# A nanobody against an Oceanospirillales toxin

A phenylalanine on a helix is the lone aromatic residue of the site examined here, on a toxin from an Oceanospirillales bacterium. Aliphatic and charged helical residues and a short strand make up most of the remaining surface. The target sequence may represent one domain of the toxin.

Target: MPSFKPIRIADPATRDLQAIAEYTASEWGVKQKESYLNLIKQSFKSLSRSGNIGKKRDEIASELYSYSVKKHVVFFRETKKEFLIIRVLHTRMDMEKQF

Starting nanobody (VHH): QVQLVESGGGSVQAGGSLRLSCAASGNTRRISSMGWFRQAPGKEREGVAALYKILGLTYYADSVKGRFTVSLDNAKNTVYLQMNSLKPEDTALYYCAAVQSGYGGSILSPSSYKYWGQGTQVTVSA

All structures here are computed, so every effect on binding is a prediction rather than a measurement. Numbering is sequential along each chain and follows no antibody scheme. Each variant is built on and compared with the incumbent, the best design so far.

At the start, the binder's CDR2 supplies most contacts. Its Y52 and Y59 hydrogen-bond to the backbone of the target strand, at I9 and I7 respectively, while its I54, L55 and L57 lie against the helices.

## CDR2 against the helices

The mutation L57→Y comes out behind in the prediction. Leucine rests against target I7 and K45; tyrosine keeps both, reaches F44 and K41, and hydrogen-bonds to the K41 backbone. However, binder Y59 loses its packing against target I7, which suggests that the larger ring is accommodated at a neighbor's expense.

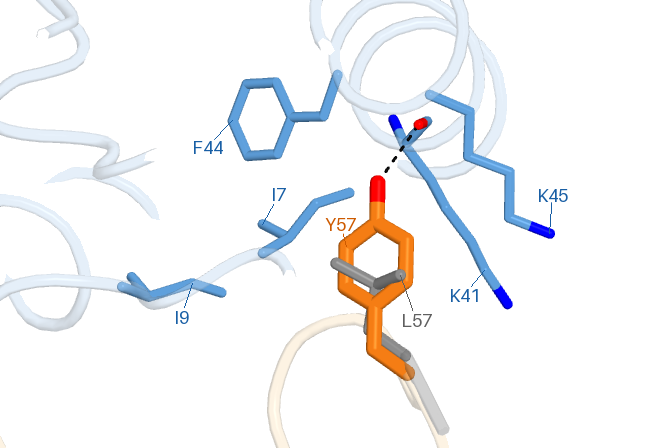
L57→Y, with the old side chain in gray, the new one in orange, and target I7, I9, K41, F44 and K45 in blue. These views use one predicted model apiece and draw its polar contacts as dashes; the description keeps to bonds found in a majority of the models.

Pairing L57→V with Y103→R in CDR3 puts the variant far behind in the prediction. In the incumbent, L57 lies between target I7 and K45, and Y103 only grazes target D11. The variant has no reliable modeled placement, and the effects of the two mutations cannot be separated.

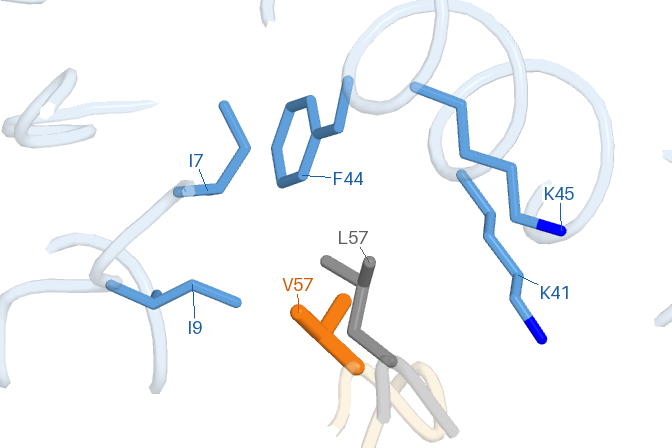
L57→V beside target I7, I9, K41, F44 and K45.

L55→S also comes out far behind. Leucine nestles among target L17, L37, K41 and F44, with a hydrogen bond from its backbone to K41. With serine, no dependable complex emerges, probably because a small polar group is a poor match for this hydrophobic patch.

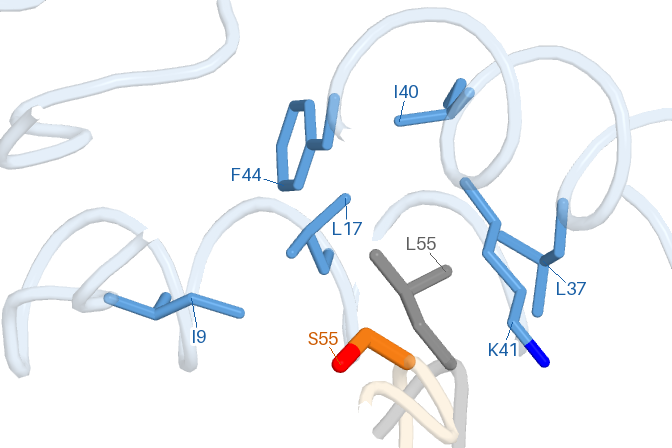
L55→S laid onto the earlier design's pose, among target L17, L37, K41 and F44.

## CDR1 and CDR3 near the strand

S32→K, in CDR1, comes out ahead in the prediction and becomes the incumbent. Serine has no stable contact, whereas lysine forms a salt bridge with target D11 and a hydrogen bond to the backbone of target I9. Its length and positive charge appear to suit this spot, where a carboxylate and a backbone acceptor are both within reach.

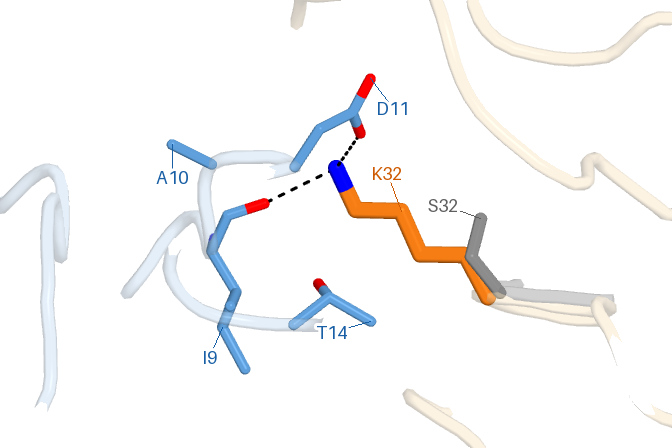
S32→K with target I9, A10, D11 and T14.

In CDR3, G105→F falls behind the new incumbent. Glycine and phenylalanine alike only brush target R8, so the ring adds bulk without gaining an interaction. The contacts do not explain the decline.

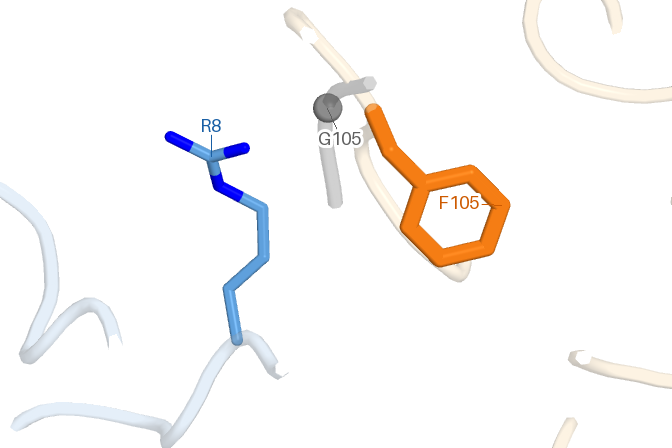
G105→F near target R8.

## CDR2 and the hydrophobic patch

With L55→P, the prediction places the variant far behind. No credible binding mode replaces the one in which leucine meets target L17, L37, K41 and F44. Proline restricts the backbone and lacks an amide hydrogen, so it may distort the turn that presents this position to the helices.

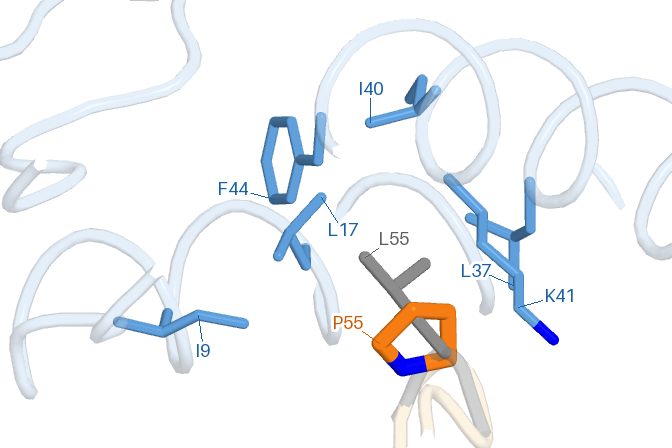
L55→P laid onto the earlier design's pose, with target L17, L37, K41 and F44.

The double mutation Y52→V and I54→Y likewise lands far behind. The incumbent's Y52 lies along target R8 and I9 and hydrogen-bonds to the I7 and I9 backbone, while its I54 touches target L17 and Q18. The variant cannot be placed with confidence. The missing hydroxyl at 52, crowding at 54, or both could be responsible.

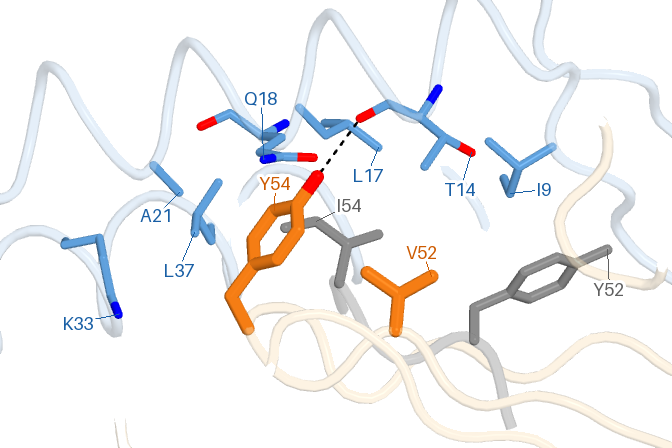
I54→Y and Y52→V, with target residues including I9, L17, Q18 and L37.

L55→V comes out ahead in the prediction and is carried forward with K32. Valine retains contact with target L17 but gives up leucine's contacts with L37, K41 and F44, including the hydrogen bond to K41. These losses do not explain the gain. One possibility is that a compact side chain lets the loop settle more easily while staying hydrophobic, which serine does not.

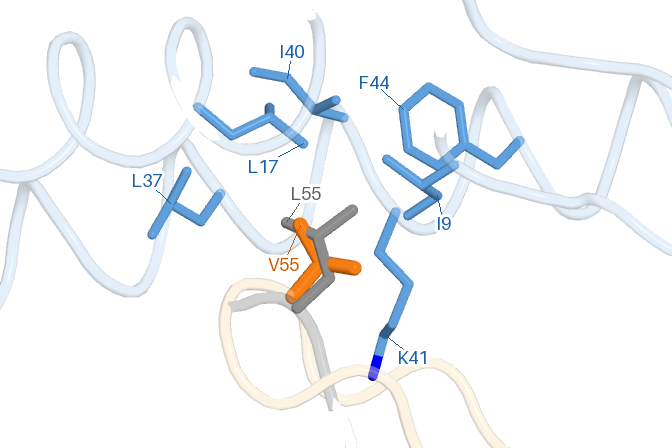
L55→V among target L17, L37, K41 and F44.

On this background, L57→F comes out far behind. Leucine now contacts target I7, K41 and K45, and phenylalanine adds F44. Elsewhere, binder K32 gains contact with target T14, and the V55 backbone bonds to target K41. Against this, V55 leaves target L17 and Y59 loses its packing against target I7. As with tyrosine, the ring seems to unsettle its neighbors.

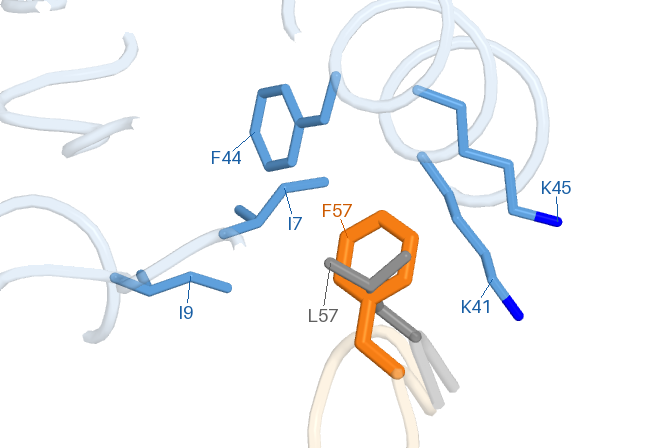
L57→F with target I7, I9, K41, F44 and K45.

## The loops along the strand and adjoining helix

Combining L57→F with G102→L in CDR3 moves the variant ahead in the prediction, and both mutations enter the incumbent. F57 again adds target F44 to its contacts, and L102 keeps the backbone hydrogen bond that glycine makes to target D11. In CDR1, the backbones of R30 and I31 gain hydrogen bonds to target Q18, and K32 gains one to target T14. Packing is lost between V55 and target L17, and between Y59 and target P6 and I7.

Since L57→F alone falls far behind, G102→L accounts for the difference in the presence of F57, although it is not tested by itself. Its direct contact is unchanged, so it may act by shaping CDR3 and helping CDR1 approach the helix.

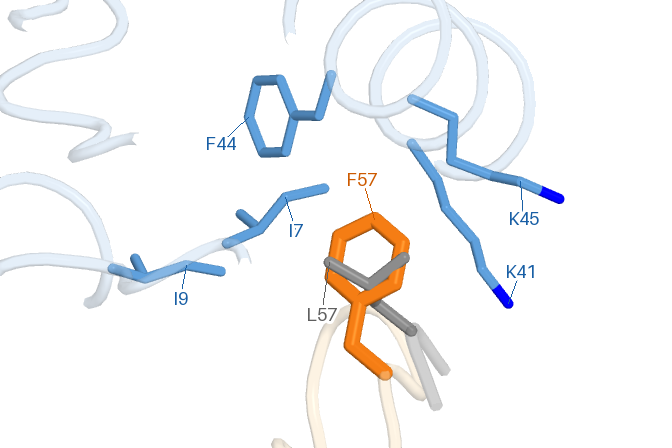
L57→F in the double variant, with target I7, I9, K41, F44 and K45.

Y59→V drops far behind in the prediction. Tyrosine hydrogen-bonds to the backbone of target I7, which valine scarcely reaches. CDR1 also loses its hydrogen bonds to target Q18 and I9, and binder K32 comes near the like-charged target R15. New packing of K32 against target D11 and Y52 against target R8 does not compensate. The Y59 hydroxyl plausibly helps hold the whole binder in register.

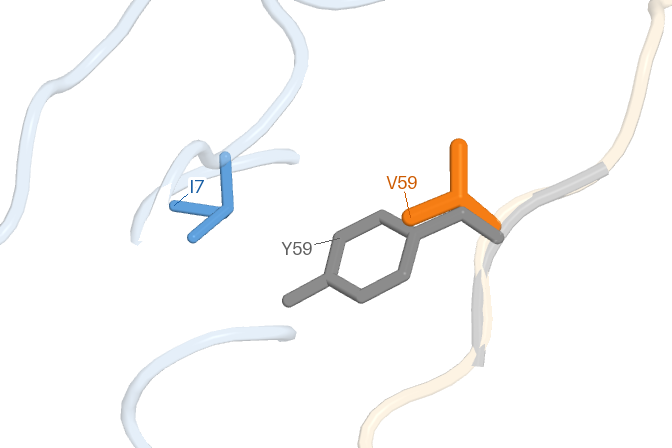
Y59→V beside target I7, with the old binder laid onto the new pose.

A variant carrying Y52→P and G104→A comes out far behind as well. In the incumbent, Y52 rests on target I9 and bonds to its backbone, while G104 only skims target R8 and D11. The variant has no well-defined position on the target. Losing the tyrosine is the more obvious chemical cost, but an effect of alanine on CDR3 cannot be excluded.

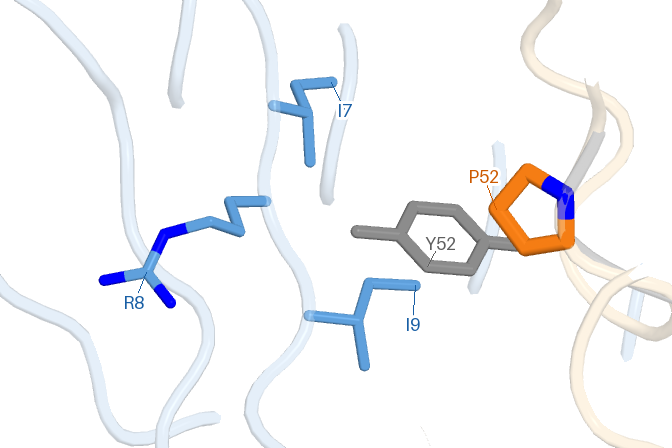
Y52→P laid onto the earlier design's pose, beside target I7, R8 and I9.

Together, K32→S and Y59→I leave the design far behind in the prediction. Serine gives up lysine's salt bridge to target D11 and its hydrogen bonds to I9 and T14, and isoleucine cannot reproduce tyrosine's bond to target I7. The CDR1 bonds to target Q18 also disappear, and the bond to target K41 passes from binder V55 to G56. Y52 and V55 regain contact with target R8 and L17, respectively. Earlier variants suggest that both mutations are costly, though their shares are unknown.

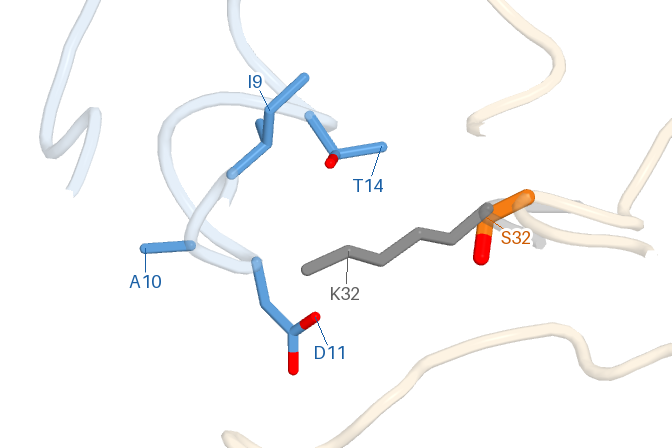
K32→S with target I9, A10, D11 and T14.

## The tip of CDR2

The prediction puts Y52→F with I54→S far behind the incumbent. Phenylalanine keeps the ring but lacks the hydroxyl that bonds to the backbone of target I9. Serine removes the hydrophobic bulk that meets target L17, Q18 and L37. No trustworthy arrangement of the complex results, and either loss might be sufficient.

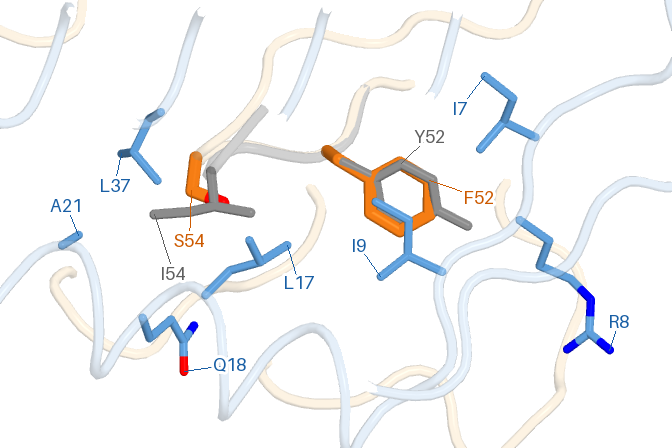
Y52→F and I54→S laid onto the earlier design's pose, with target R8, I9, L17, Q18 and L37.

V55→Y comes out far behind too. In this incumbent, valine sits against target K41 and hydrogen-bonds to it through the binder backbone; with tyrosine, the binder's placement becomes uncertain. The ring is probably too large for the space. Taken with serine, proline and leucine, the result points to a preference for a modest aliphatic side chain on an ordinary backbone.

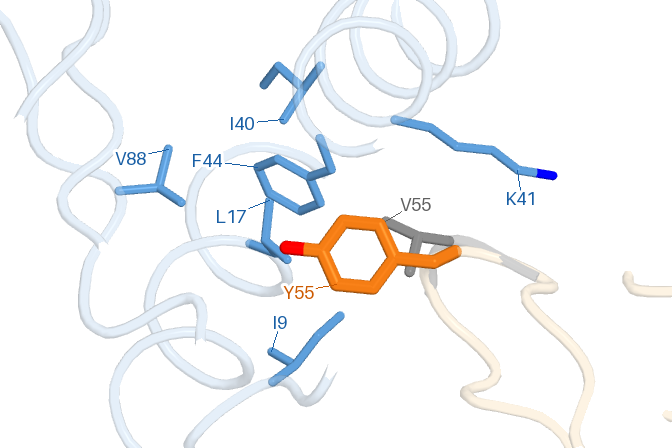
V55→Y laid onto the earlier design's pose, among target L17, I40, K41 and F44.

## Backbone contacts of CDR1 and CDR3

R30→Y comes out about level in the prediction, and the incumbent keeps arginine. R30 bonds to target Q18 through its backbone, whereas tyrosine makes only glancing contact with target Q18 and E22. Neither the arginine side chain nor that particular bond appears essential.

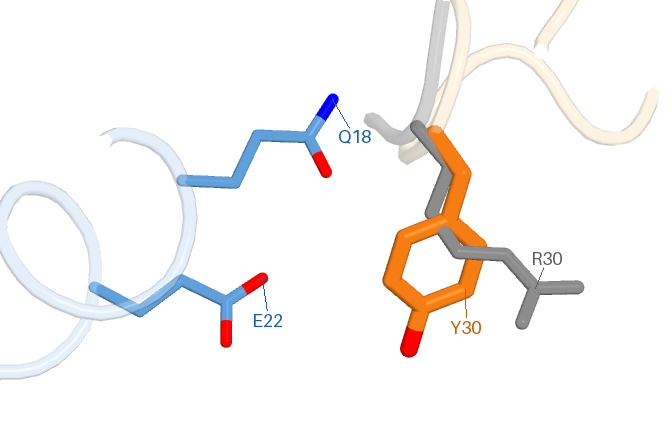
R30→Y near target Q18 and E22.

With L102→I, the variant falls far behind in the prediction. Both isomers make the backbone hydrogen bond to target D11, but neighboring Y103 loses its own backbone bond to D11, and binder K32 loses its bond to target T14. Isoleucine branches closer to the main chain, which may alter the shape of CDR3. This would fit the indirect role inferred for leucine.

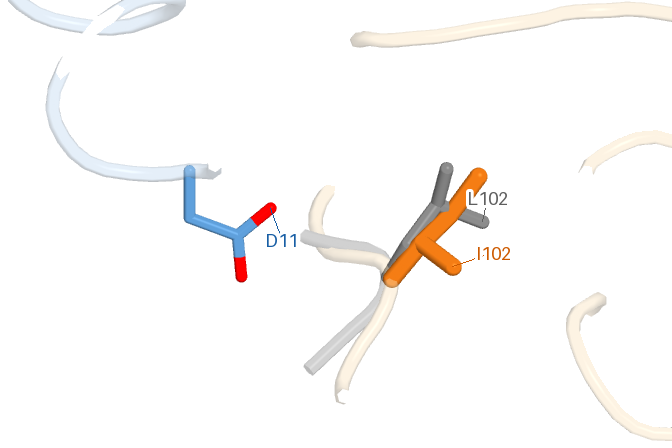
L102→I beside target D11.

## The assembled interface

The best design carries S32→K, L55→V, L57→F and G102→L. It comes out far ahead of the starting nanobody in the prediction, and its interface is modeled with confidence.

Final design: QVQLVESGGGSVQAGGSLRLSCAASGNTRRIKSMGWFRQAPGKEREGVAALYKIVGFTYYADSVKGRFTVSLDNAKNTVYLQMNSLKPEDTALYYCAAVQSLYGGSILSPSSYKYWGQGTQVTVSA

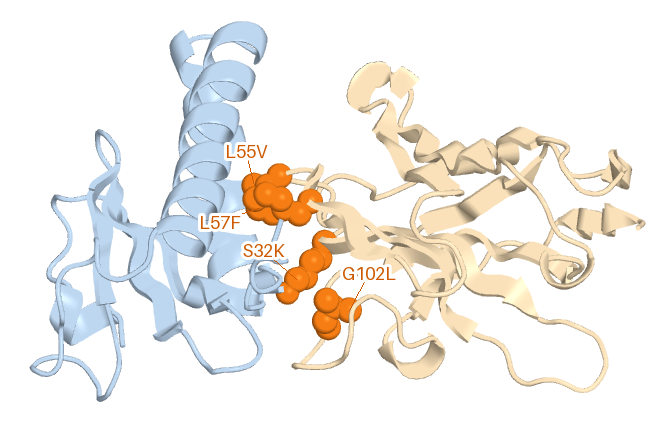
The whole final complex, with the target in pale blue, the binder in pale orange, and side chains that differ from the start as orange spheres.

Along the target strand, the predictions favor long side chains that can hydrogen-bond to its backbone: tyrosine at binder position 59 for I7, and lysine at 32 for I9, where its charge also pairs with target D11. Binder Y52 bonds to the same strand, and I54 covers target L17 and L37. Both seem worth keeping, although they are changed only in double variants.

Against the helices, the predictions favor a compact aliphatic residue at binder position 55, with valine ahead of leucine. Phenylalanine at 57 reaches target F44 but is favored only alongside leucine at 102. Polar contacts complete the interface: binder R29 forms a salt bridge with target E22, the CDR1 backbone bonds to target Q18, and the CDR3 backbone bonds to target D11. Binder position 30 accepts either arginine or tyrosine.

The predictions disfavor serine, proline or tyrosine at 55, an aliphatic replacement at 59, isoleucine at 102, phenylalanine at 105, and an aromatic ring at 57 introduced alone. On this target, added contact at one position is expected to help only if the hydrogen bonds and packing of the surrounding loops benefit on balance.